Client: The target is the mRNA interferase HigB from Chitinophagaceae: MRVISRGPIVDFGTKHPPAVIPLNDWYNKILQATCSNFSELKEVYRTCDYIGDDRYVFNIGGNNYRLVAIIKFKNRCLYVRGVLTHTEYDAHNKNGTLITM

The starting nanobody, numbered sequentially along its chain, is: QVQLQESGGGLVQAGESLRLSCAASGGLSGVRALGWFRQAPGKEREFVASISLSDGSTYAMDFVKGRFTISRDNSKNTLYLQMNSLKPEDTAVYYCAAFKAPSTPSAYVLYLYWGQGTQVTVSS

Consultant: All structures here are modeled, and every statement about binding is a prediction from them, not a measurement.

Client: The first trial makes S50->L in the binder's CDR2 and T104->I in CDR3. S50 rests against target P17, and T104 grazes target R6. What happens?

Consultant: The pair is predicted to be severely damaging, and no reliable bound arrangement emerges. Leucine may crowd P17, but either mutation could be responsible.

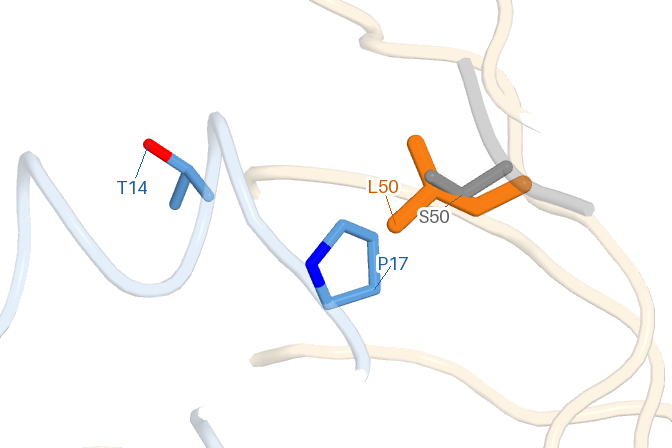
S50->L near target T14 and P17, with the old side chain gray, the new one orange and target residues blue. Each close-up shows one of several predicted models, with close polar atoms joined by dashes; the text follows the consensus of the predictions, so the two can differ.

Client: What about F99->M with P105->Q, both in CDR3? F99 lies against target P17 and V20, while P105 skims R6.

Consultant: Computed binding goes down. M99 keeps P17 but loses V20, Q105 remains marginal, and binder S50 slips off P17. Thinner hydrophobic packing or a looser loop without proline could explain it.

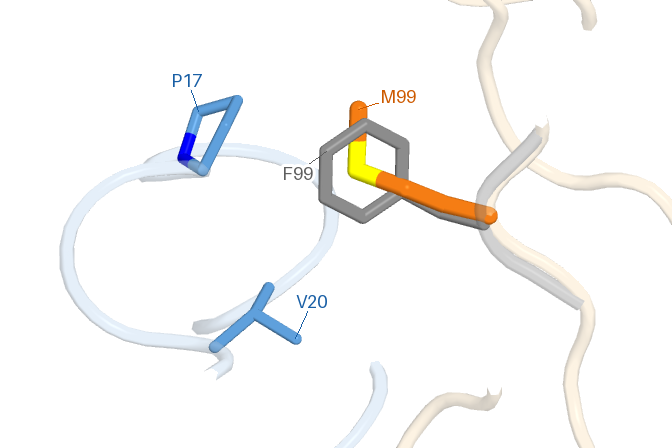
F99->M beside target P17 and V20.

Client: Next come A107->P and V109->I in CDR3. A107 brushes target N24, Y27, N28 and L31. V109 sits against target I9, V10 and Y27, with a backbone hydrogen bond to N24.

Consultant: This is a better predicted binder and becomes the running best. Both positions keep the same partners. Isoleucine may fill the hydrophobic patch more fully, and proline may steady the loop, but their contributions are not separated.

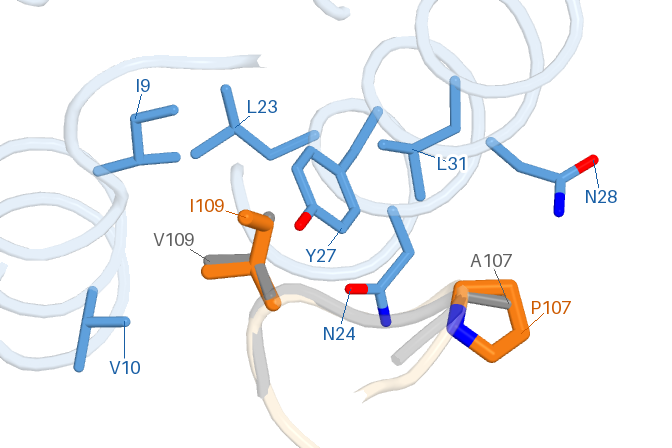
V109->I and A107->P with target I9, V10, L23, N24, Y27, N28 and L31.

Client: And R32->K in CDR1 with S106->H in CDR3? R32 forms a salt bridge with target D11 and leans on T14. S106 lightly touches target Y27 and L31.

Consultant: The combination is computed to be unfavorable. K32 contacts target V10 and T14 but lacks the salt bridge, and H106 stays peripheral. Binder L110 also loses target V10, and binder L112 loses I21. Lysine keeps the charge yet may lack the reach to pair with D11, although H106 could share the blame.

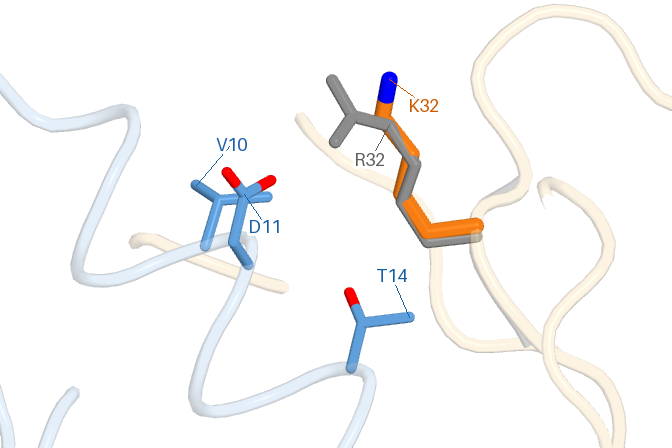
R32->K near target V10, D11 and T14.

Client: How does F99->I fare, replacing the ring that covers target P17 and V20?

Consultant: It is predicted to be tolerated, with essentially no change, so the running best stays. I99 reaches both residues, suggesting that a branched hydrophobic side chain can substitute for the ring here.

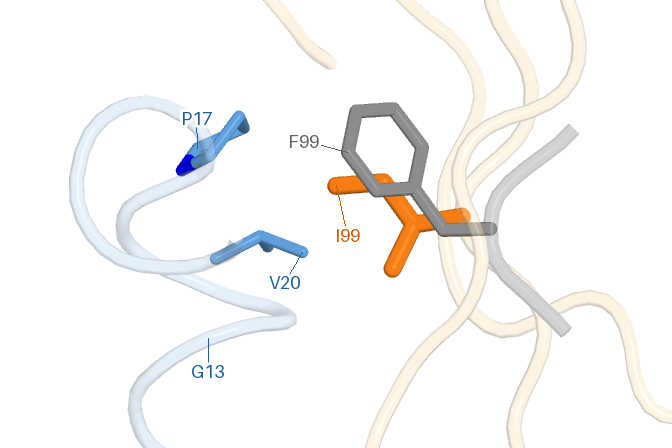
F99->I with target G13, P17 and V20.

Client: The next trial is A33->R in CDR1, where alanine makes no consistent contact with the target.

Consultant: That is predicted to strengthen binding, and it joins the running best. R33 hydrogen-bonds to the backbone of target T14 and lies against P17. Binder R32 adds a hydrogen bond to T14, and framework F37 now meets target I21. Arginine probably spans a gap that alanine leaves open, bringing a donor to the end of the target helix.

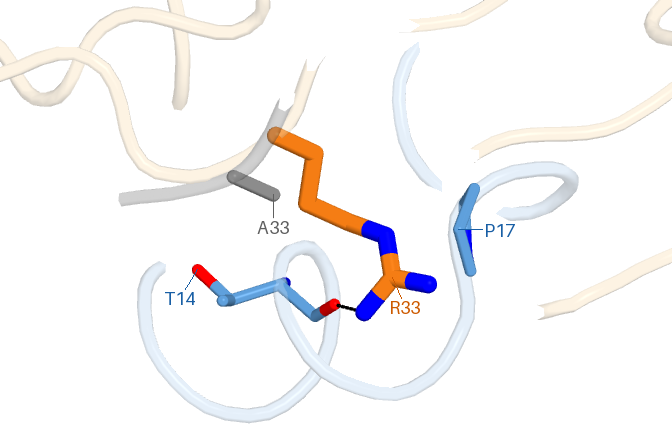
A33->R beside target T14 and P17.

Client: What does Y59->R do in CDR2? The tyrosine rests on target P17 and P18.

Consultant: Computed binding drops. R59 still touches both prolines, so the partners alone don't explain it. A flat aromatic face plausibly suits proline rings better than a flexible, charged chain does.

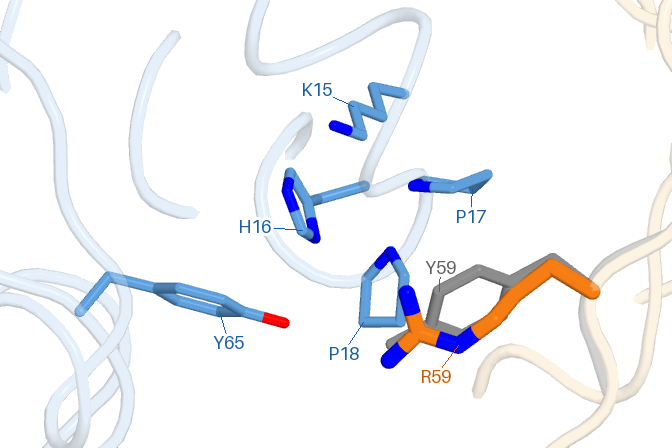
Y59->R near target K15, H16, P17, P18 and Y65.

Client: Now take S50->A with Y108->W. S50 only grazes target P17 at this stage, and Y108, in CDR3, lies against target N24.

Consultant: The result is a poorer predicted binder. A50 settles against P17, and W108 keeps N24, so no lost contact accounts for it. Tryptophan may be too bulky, or the serine hydroxyl may matter.

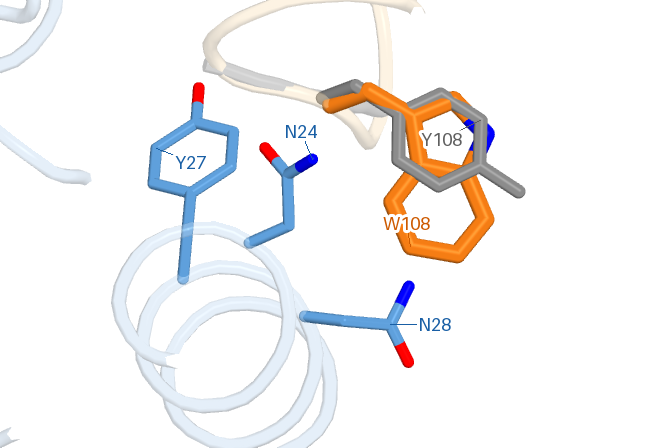
Y108->W beside target N24, Y27 and N28.

Client: What if Y59->F is combined with F99->I? Y59 covers target P17 and P18, and F99 covers P17 and V20.

Consultant: Together they are predicted to weaken binding. F59 keeps both prolines, but I99 now touches only V20, while binder I109 picks up target R6. The earlier tolerance of F99->I casts suspicion on the missing tyrosine hydroxyl. However, R33 has since arrived at P17, so isoleucine may no longer be equivalent.

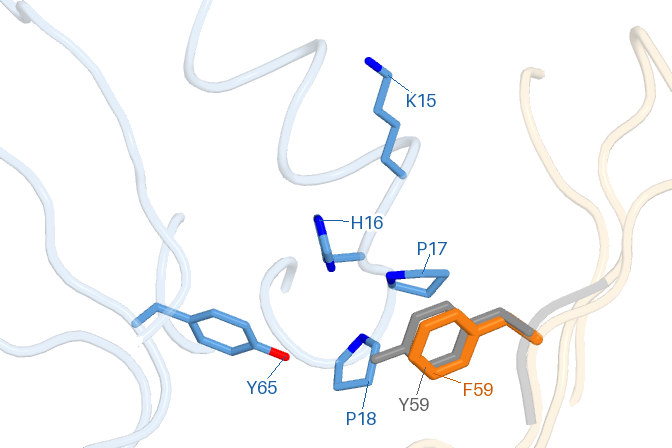
Y59->F near target K15, H16, P17, P18 and Y65.

Client: And S106->R alone? The serine just skirts target R6, Y27 and L31.

Consultant: It is computed to be unfavorable. R106 makes the same faint contacts. Positive charge near target R6 may be unwelcome, or this loop position may prefer a small residue, which would also fit the histidine variant.

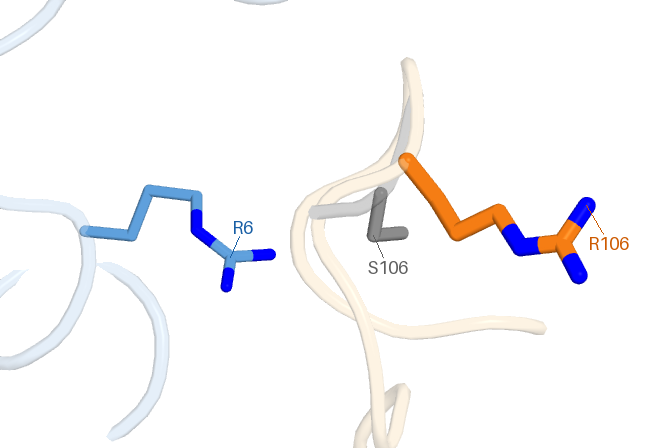
S106->R near target R6.

Client: Then there is Y108->V, replacing the ring that sits against target N24.

Consultant: Computed binding goes up, and V108 enters the running best. Valine still touches N24, so there is no new partner to credit. A compact side chain may let the loop seat more comfortably, consistent with the decline in the trial containing tryptophan.

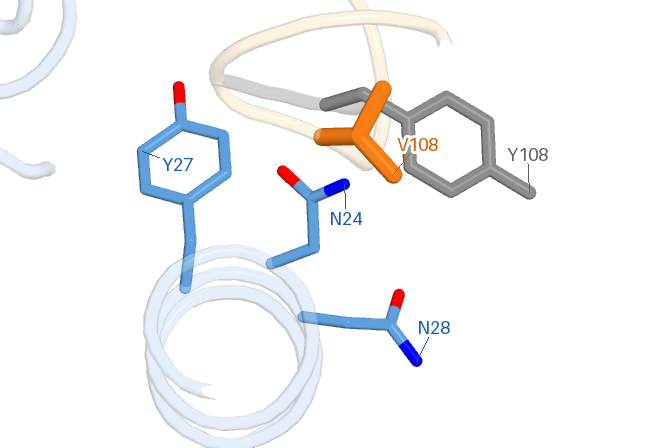
Y108->V with target N24, Y27 and N28.

Client: How about P105->M with I109->N? P105 skims target R6. I109 nestles among target I9, V10, L23 and Y27, and its backbone hydrogen-bonds to N24.

Consultant: Predicted binding falls sharply, leaving no dependable model of the complex. Putting a polar amide into that hydrophobic patch is the likely cause, though losing proline may also disturb the loop.

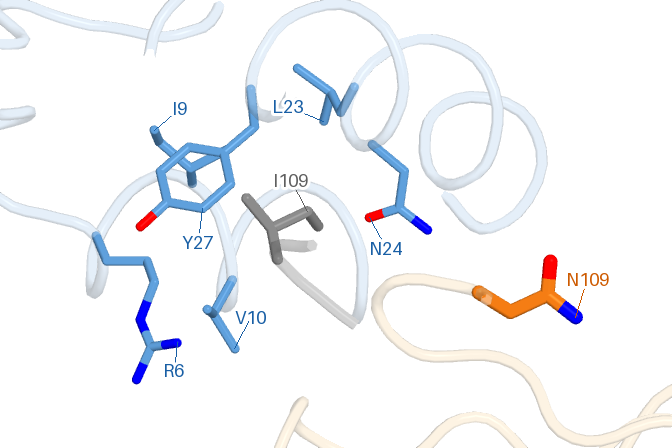
I109->N, overlaid on the earlier design's pose, with target R6, I9, V10, L23, N24 and Y27.

Client: Suppose V108->Y and I109->V restore the starting residues. V108 touches target N24, while I109 contacts I9, V10, L23 and Y27 and bonds to N24 through its backbone.

Consultant: That gives a poorer predicted binder, although all those contacts persist. Tyrosine at 108 already compares unfavorably with valine on its own, so this does not establish a separate cost for shortening I109.

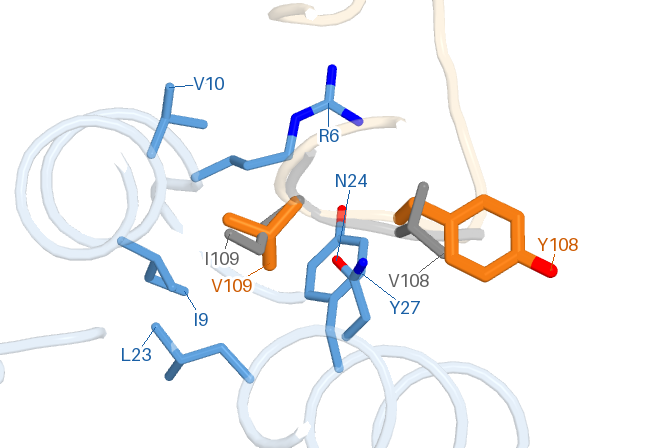
I109->V and V108->Y with target R6, I9, V10, L23, N24 and Y27.

Client: What follows from R32->K with R33->F? R32 pairs with target D11 and both touches and hydrogen-bonds to T14. R33 bonds to the T14 backbone and lies against T14 and P17.

Consultant: This is predicted to be highly damaging. K32 hardly reaches T14, and F33 touches T14 and P17 but cannot donate a side-chain hydrogen bond. Binder S50 gains P17, but F99 loses it, and L110 loses target V10 and G13. Removing the polar links from both arginines probably unsettles the neighboring packing.

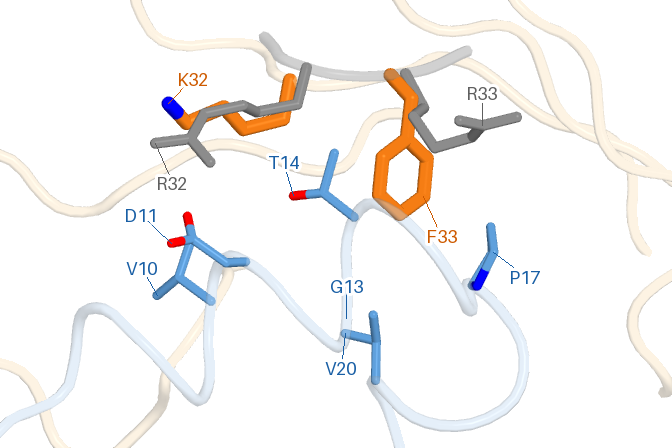
R33->F and R32->K near target V10, D11, G13, T14, P17 and V20.

Client: And Y59->E, exchanging the ring on target P17 and P18 for an acid?

Consultant: It is predicted to weaken binding. E59 holds P17 but gives up P18. With either charge unfavorable here, and phenylalanine also part of a poorer variant, tyrosine seems the best fit among those tried.

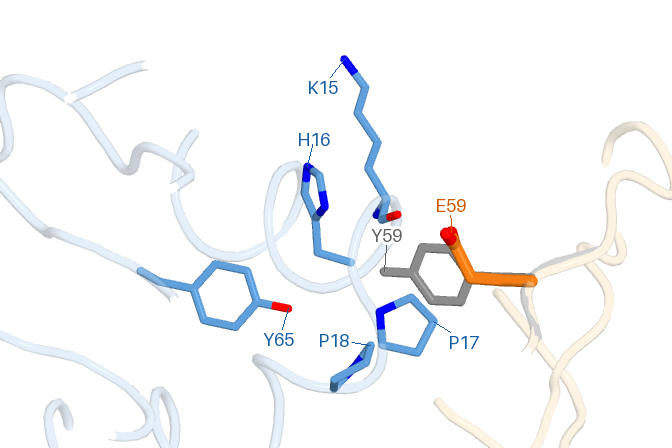
Y59->E near target K15, H16, P17, P18 and Y65.

Client: What about T104->Q, where threonine has only a glancing contact with target R6?

Consultant: Computed binding is about level, and the running best is unchanged. Q104 is similarly remote from R6, so a neutral polar swap here probably has little to act on.

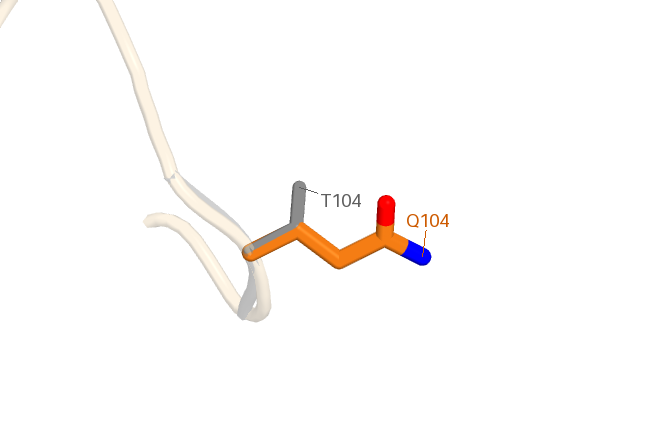
T104->Q, with no target residue close enough to be drawn.

Client: Now consider T104->D with L110->M in CDR3. T104 grazes target R6. L110 lies against target V10, G13 and V20, with a backbone hydrogen bond to N24.

Consultant: The pair is predicted to be advantageous and is carried forward. D104 forms a backbone hydrogen bond with R6, which binder I109 now touches too. M110 keeps V20 and the N24 bond, trading V10 and G13 for T14. The acid may complement R6, though no salt bridge appears, and flexible methionine may follow the helix surface better. Neither mutation can be credited alone.

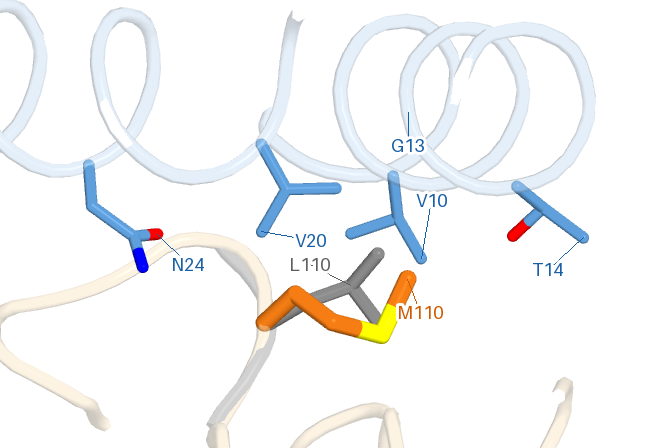
L110->M with target V10, G13, T14, V20 and N24.

Client: Which design is best overall?

Consultant: That last one, carrying A33->R, T104->D, A107->P, Y108->V, V109->I and L110->M. It is a far better predicted binder than the start, with a confidently modeled interface. Its sequence is: QVQLQESGGGLVQAGESLRLSCAASGGLSGVRRLGWFRQAPGKEREFVASISLSDGSTYAMDFVKGRFTISRDNSKNTLYLQMNSLKPEDTAVYYCAAFKAPSDPSPVIMYLYWGQGTQVTVSS

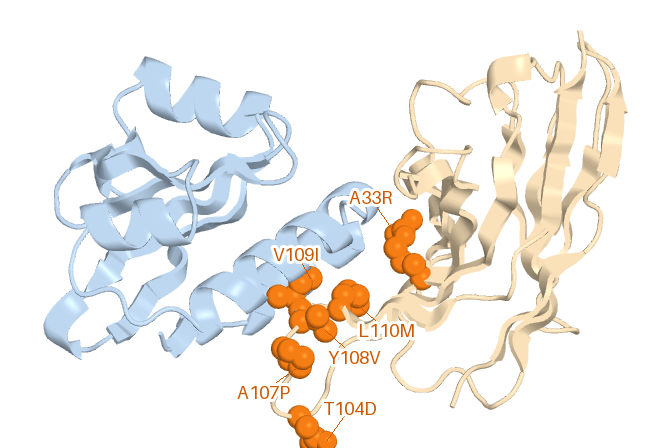
The final complex, with the target pale blue, the binder pale orange and side chains differing from the start as orange spheres.

Client: So what does this target want from a binder?

Consultant: The predictions favor hydrophobic coverage of its helical face, held by a few polar links. Binder I109 occupies the patch of target I9, V10, L23 and Y27, while M110 and L112 cover V20, and L112 and F37 meet I21. The backbones at binder 109 and 110 hydrogen-bond to target N24. Around target P17 and P18, the models favor tyrosine at binder 59, supported by F47, M61 and a hydrophobic residue at 99.

For the polar links, they favor arginines at binder 32 and 33, engaging target D11 and T14. The best design also has aspartate at 104 near target R6, prolines at 105 and 107, and compact valine at 108.

The predictions argue against charge at binder 59, arginine at 106 and large aromatics at 108. On evidence from paired mutations only, they also discourage lysine at 32, phenylalanine at 33, bulk at 50 and a polar side chain at 109.